Substitutions in a minibinder against pyrrolidone-carboxylate peptidase

The target was pyrrolidone-carboxylate peptidase from Thermococcus onnurineus. Its site comprised two helices and nearby loops, forming a nonpolar patch bordered by charged residues.

Target sequence: MKVLITGFEPFGGEEINPSWEAVRRLPDEIAGAELIKRQLPVTFRGVRELLPRLIVETKPDLVILTGQAGGRPNITVERVAINVMDSTMPDNEGYTPEDEPIFEGAPDAYFATLPIKAIVKALREAKIPAAVSNTAGTYVCNTAMYTVLHTIAVAGMETKAGFIHVPFIHEQALDKPRPSMALETVVKAYEVIIKTSLKA

Starting 63-residue binder: RFNIRKVLREFIPASKAGKADLELFIRLMYSVFNDEERREMIRIGEELKREGIMPVNIREVLQ

Here is the predicted structure of the unmutated complex.
Amino acid sequence: MKVLITGFEPFGGEEINPSWEAVRRLPDEIAGAELIKRQLPVTFRGVRELLPRLIVETKPDLVILTGQAGGRPNITVERVAINVMDSTMPDNEGYTPEDEPIFEGAPDAYFATLPIKAIVKALREAKIPAAVSNTAGTYVCNTAMYTVLHTIAVAGMETKAGFIHVPFIHEQALDKPRPSMALETVVKAYEVIIKTSLKA
Amino acid sequence: RFNIRKVLREFIPASKAGKADLELFIRLMYSVFNDEERREMIRIGEELKREGIMPVNIREVLQ
Repeated sequence: MKVLITGFEPFGGEEINPSWEAVRRLPDEIAGAELIKRQLPVTFRGVRELLPRLIVETKPDLVILTGQAGGRPNITVERVAINVMDSTMPDNEGYTPEDEPIFEGAPDAYFATLPIKAIVKALREAKIPAAVSNTAGTYVCNTAMYTVLHTIAVAGMETKAGFIHVPFIHEQALDKPRPSMALETVVKAYEVIIKTSLKA
Repeated sequence: RFNIRKVLREFIPASKAGKADLELFIRLMYSVFNDEERREMIRIGEELKREGIMPVNIREVLQ
């Protein structure tokens, strides 16, 4: 089995992104499944161009996208991606879309196909704060999630996919009052998420 | 480097791909390709049709 797991490059003035810091610390194999690890650009164009190519080339059984959601105190498992790009914060190319579709004429939304409730339950049993989130926003993370789910649908693949948002890690909160989680806890969470998703 | 020929050859015979799904897939990949990749995709699609592998006219799909 193959698991594609992704994190993002830094953005918004941060020097690191906890999602990538956690991904790159994972072993190359979990529960007999090979991990394919990729860092995604924080650009609307980049994720739309890269992810369809990556999915069809590697044909993973499972795709777990991960990204930073600064200000959230817990890990959140996204239920849905919507066909909208809308942001006053520029992406890393300076683009600020306003109510634009990700793919013109494509469906309004896709639900994650990860076992989102089982994932939250397993995380909480491991003493990791977690919840289902009903919006991934309309920034690059939502665009990545939508793009993957749309590609899977139009390619007729059996791949299961979804998005995990993680808080800031402690080193991003040393001089600012913001919620944060230990990087080691985020890495453990990723292992739990992968094992739970493979079992489903 | 992305291998357009390999991807098209692998996707076309997939048992879950219907004609409509193939047309949507072609339009999706074309939409995310640069100009060089787009030209290559059309050329390869036409070659695969002449070989009896591609069941649709790729230029008509992309109209």

All structures and effects on binding were computed by a structure prediction model, and none was measured experimentally. Each mutant was made from, and compared with, the parent sequence, meaning the best design up to that point. All substitutions were in the binder.

1. V7→L + F25→V changed two helical residues that both touched target V56, with F25 also reaching A155. With both in place, predicted affinity was about unchanged. Binder L7 still met target V56, while V25 only grazed V154 and A155. The larger leucine may have offset the lost ring.

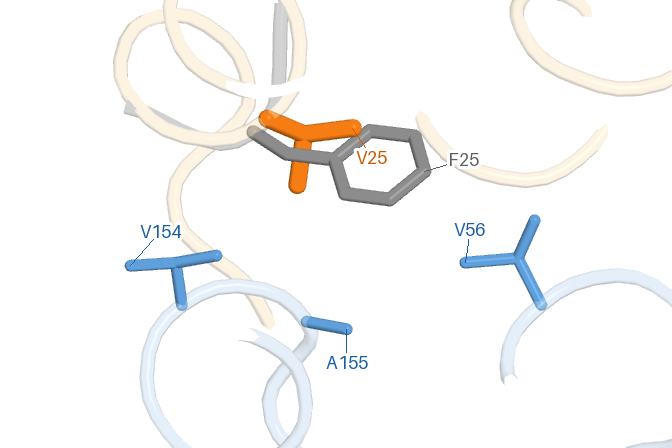
F25→V near target V56, V154 and A155, with the old side chain gray, the new orange and target residues blue. In every panel, a dashed line is a polar contact in that particular model; only those that persist from model to model count as bonds in the text.

2. L24→E replaced a helix 2 leucine lying against target V154. Carrying it, the binder roughly matched the parent sequence in modelled binding. The glutamate kept that contact, probably through its methylene groups, and binder K19 gained a salt bridge to target E158.

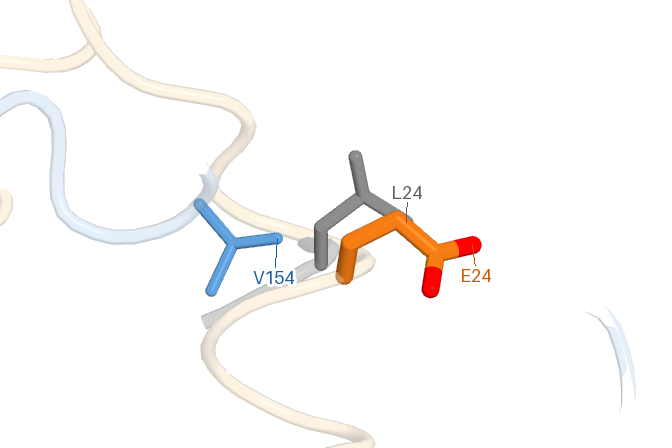
L24→E beside target V154.

3. Q63→K altered the C-terminal residue, which had no persistent target contact. The predicted effect on binding was unfavorable. The lysine also lacked a partner, and although packing shifted elsewhere, the contacts did not explain the decline.

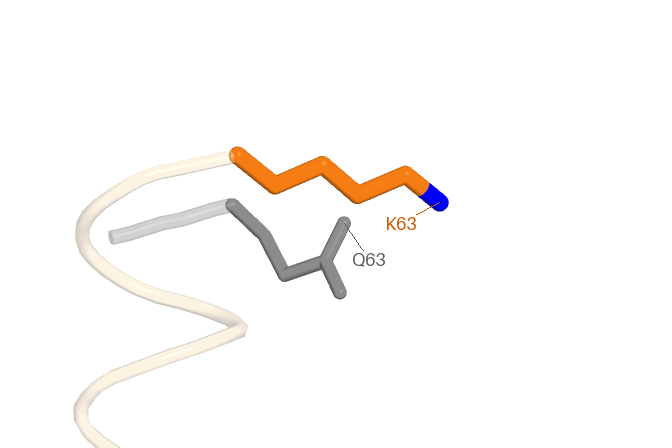
Q63→K, with no target residue close enough to draw.

4. F2→Q removed a loop phenylalanine resting on target R53, V56 and E57. It greatly weakened predicted affinity. The glutamine made no lasting contact, and binder V32 lost its backbone hydrogen bond to target R53. The ring probably anchored this edge by covering nonpolar surface.

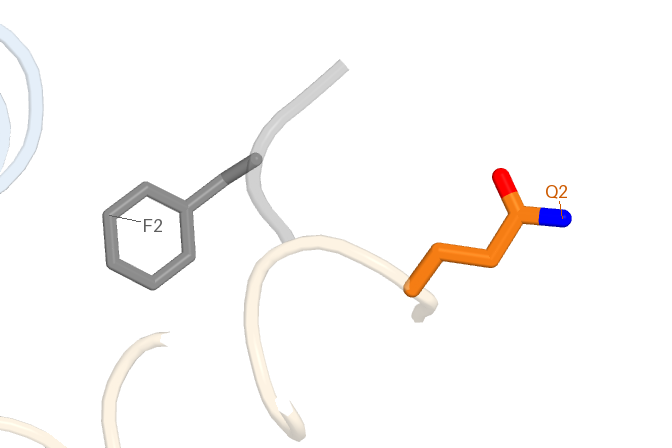
F2→Q, with the old binder overlaid on the new pose.

5. F2→K + K16→T replaced the same ring and a helix 1 lysine paired with target E158. Once both were present, expected affinity was far lower. The binder could not be placed reliably. Loss of the ring may have sufficed, given mutant 4.

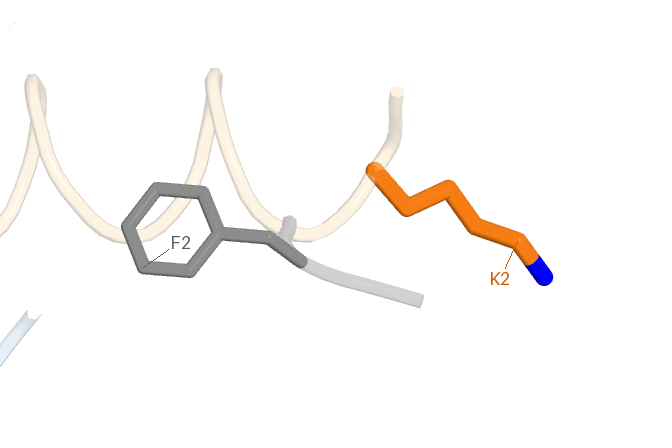
F2→K, with the old binder overlaid on the new pose.

6. F2→E + D21→I changed that ring and a loop aspartate that grazed target V154. Relative to the parent sequence, this mutant was severely impaired in predicted binding, and no dependable binding geometry emerged. Neutral, positive and negative replacements of F2 had all accompanied large losses, implicating the missing ring more than any particular charge.

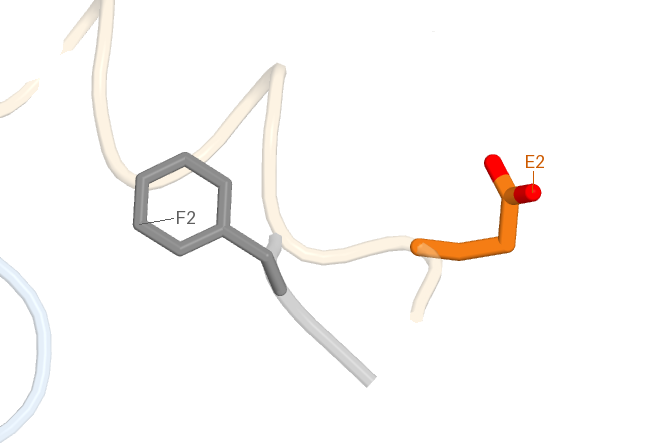
F2→E, with the old binder overlaid on the new pose.

7. F11→L + D21→M replaced a helix 1 ring touching target A155 and the aspartate near target V154. The pair was unfavorable for modelled binding. Binder L11 met target V56 instead of A155, and M21 settled against V154. Leucine may have filled the space less well than phenylalanine, but neither substitution was tested alone.

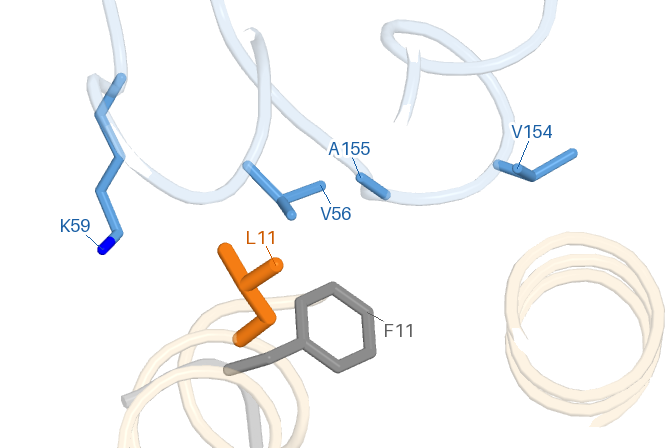
F11→L among target V56, K59, V154 and A155.

8. D21→M + L24→R changed two residues adjoining target V154. They left predicted affinity essentially as it was. Both new side chains lay against V154, arginine presumably through its aliphatic stem. Tolerance of M21 here pointed to F11→L as the likelier liability in mutant 7.

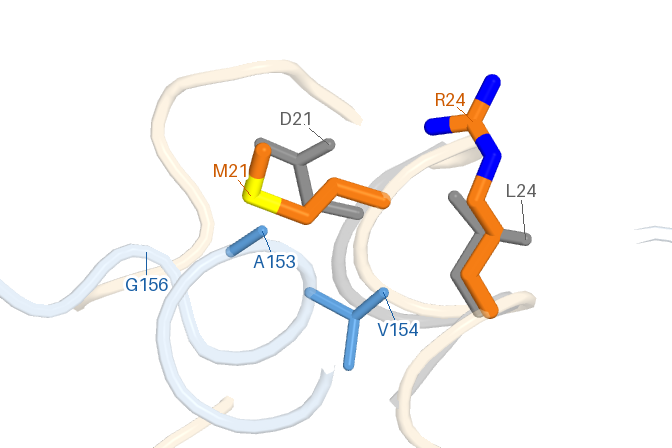
D21→M + L24→R near target A153, V154 and G156.

9. A14→R lengthened a helix 1 residue that lacked a stable target contact. With arginine in place, predicted affinity was higher, and this mutant became the parent sequence. R14 lightly brushed target A155, G156 and M157. Its reach may have let it approach backbone carbonyls where the target helix ended.

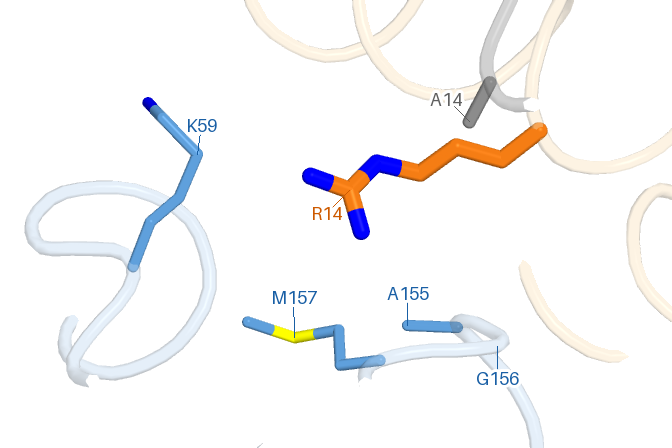
A14→R near target K59, A155, G156 and M157.

10. F33→M replaced a loop residue in marginal contact with target R53. Carrying it, the binder was greatly impaired in computed binding. Methionine still grazed R53, but binder F2 and F25 lost target V56, and L28 lost V154. Binder R1 and K6 also approached the like-charged target R53 and K59. The ring may therefore have supported the binder's overall seating.

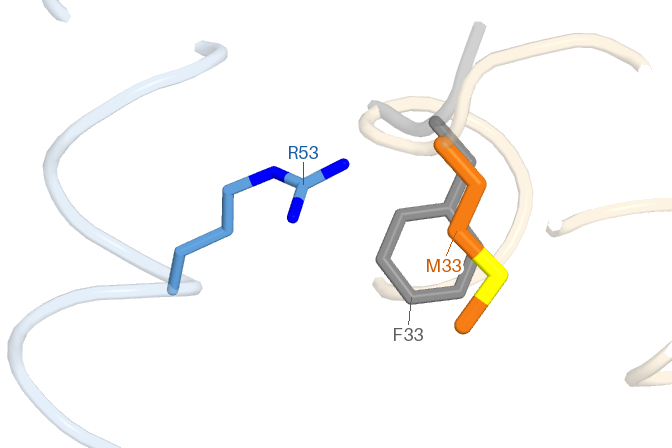
F33→M beside target R53.

11. L24→E again replaced the leucine on target V154, now in the R14 background. It had no appreciable effect on predicted binding. Glutamate retained the contact, consistent with a partly exposed position that accepted either charge.

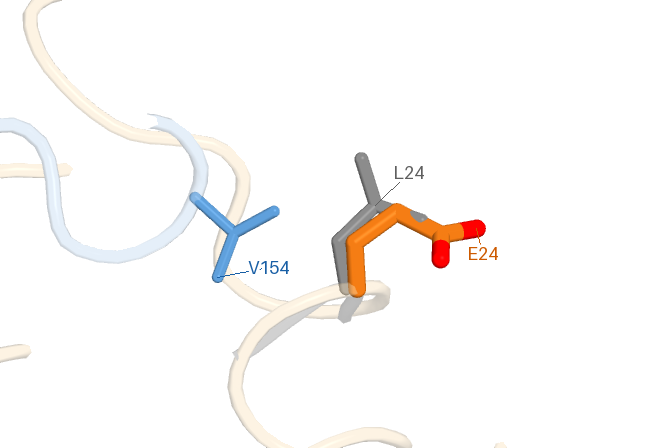
L24→E next to target V154.

12. R14→F + L28→S replaced the arginine bordering target A155, G156 and M157, and a helix 2 leucine contacting target F103, H150, T151 and V154. Together they sharply weakened predicted affinity. No reliable arrangement of the complex was obtained. Loss of arginine's polar tip, of nonpolar contact at position 28, or of both could have been responsible.

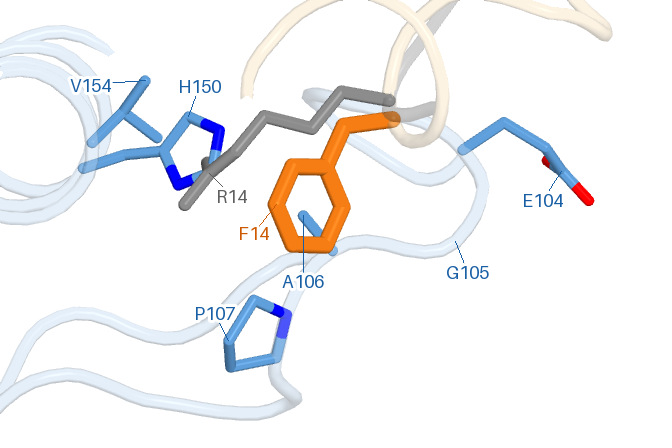
R14→F near target E104, P107, H150 and V154, with the old binder overlaid on the new pose.

13. A20→M enlarged a loop residue with no consistent target contact. Once it was introduced, expected affinity was higher, and M20 joined R14 in the parent sequence. Methionine lay against target A155, while binder F11, F25 and F33 gained packing with target K59, V154 and R53, respectively. The flexible side chain probably extended the buried nonpolar patch.

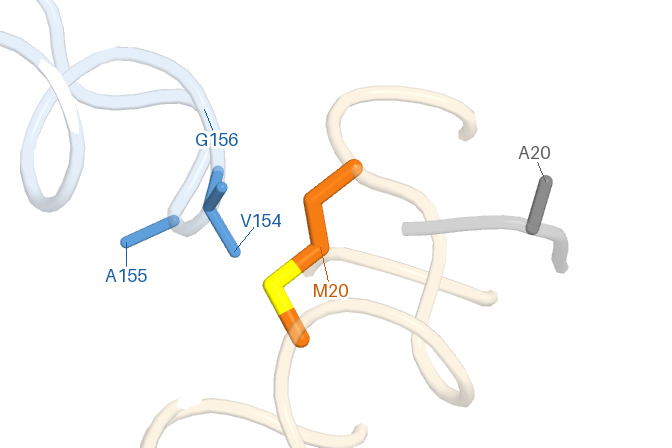
A20→M near target V154, A155 and G156, with the old binder overlaid on the new pose.

14. N3→D changed a loop asparagine that skimmed target E57. This mutant was about equal to the parent sequence in modelled binding. Aspartate made no persistent contact, suggesting that the original one contributed little.

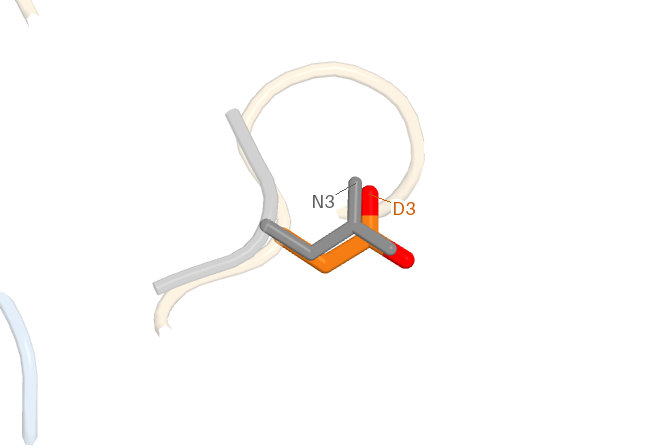
N3→D, with no target residue close enough to draw.

15. R39→K exchanged a helix 3 residue that had no regular target partner. The predicted effect on binding was negligible. Lysine likewise stayed off the target and preserved the charge, which probably explained the tolerance.

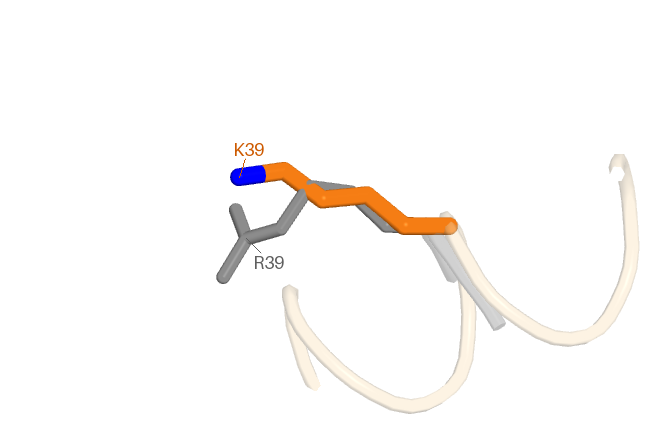
R39→K, with no target residue close enough to draw.

16. S15→A + L28→F changed a helix 1 serine without a stable target contact and the leucine on target F103, T151 and V154. The pair improved predicted affinity, and both were carried forward. F28 kept those contacts and added target P52 and H150, while A15 remained off the interface. Broader packing or alanine's greater helix propensity could have helped, but their contributions were not separated.

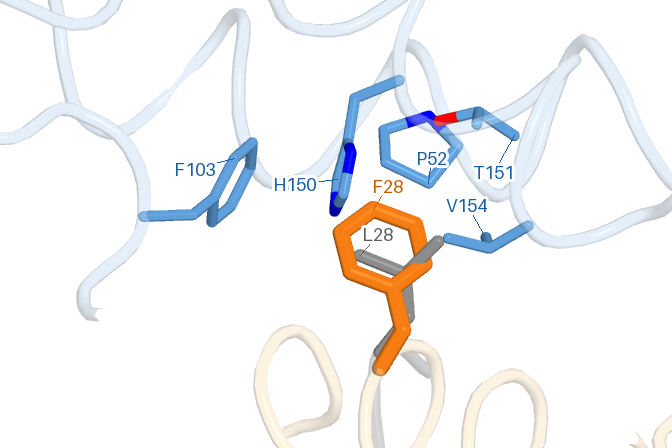
L28→F among target P52, F103, H150, T151 and V154.

17. F28→T replaced the ring spanning target P52, F103, H150, T151 and V154. With threonine in place, predicted affinity was about unchanged, and the parent sequence kept F28. T28 retained target F103 and V154, perhaps through the methyl group that serine lacks, and binder R14 gained a hydrogen bond to the backbone of target A155. The ring thus appeared dispensable, which cautioned against crediting it alone for mutant 16.

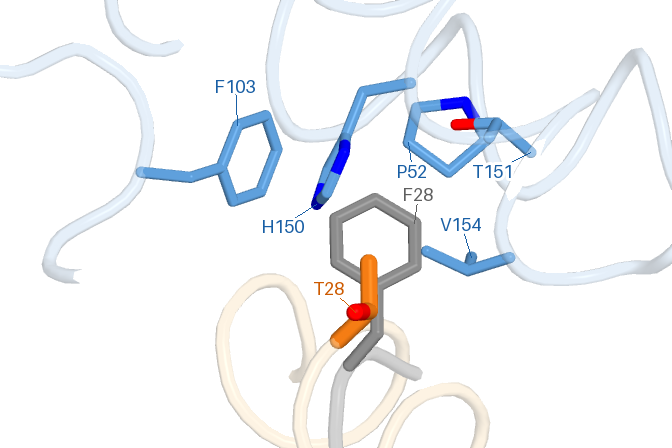
F28→T among target P52, F103, H150, T151 and V154.

The best design was mutant 16, carrying A14→R + S15→A + A20→M + L28→F. Its predicted binding was far better than that of the starting binder, and its interface was modelled with confidence.

Final sequence: RFNIRKVLREFIPRAKAGKMDLELFIRFMYSVFNDEERREMIRIGEELKREGIMPVNIREVLQ

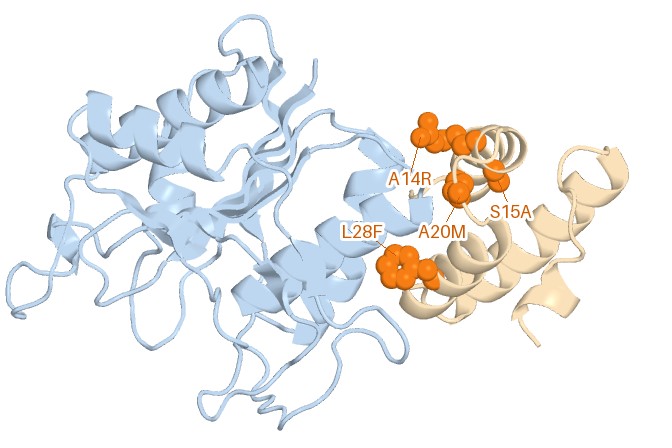
The final complex, with the target pale blue, the binder pale orange and side chains differing from the start as orange spheres.

Overall, the predictions favored a nonpolar binder face over target P52, V56, F103, V154 and A155, supplied by V7, F11, M20, F25, F28, M29 and V32. Phenylalanine was preferred at binder positions 2 and 33, both beside target R53, and less certainly at 11. Long side chains were favored near the end of the target helix bearing A155: methionine at 20 for packing, and arginine at 14, which hydrogen-bonded to the backbone of target G156 in the final model. At the rim, binder E10 and E37 formed salt bridges with target K59 and R53, although neither was varied.

Binder position 24 accepted leucine or long side chains of either charge, and position 28 accepted leucine, phenylalanine or, alongside A15, threonine. The predictions argued against polar or charged residues at 2, methionine at 33, lysine at 63, and the combinations F11→L + D21→M and R14→F + L28→S.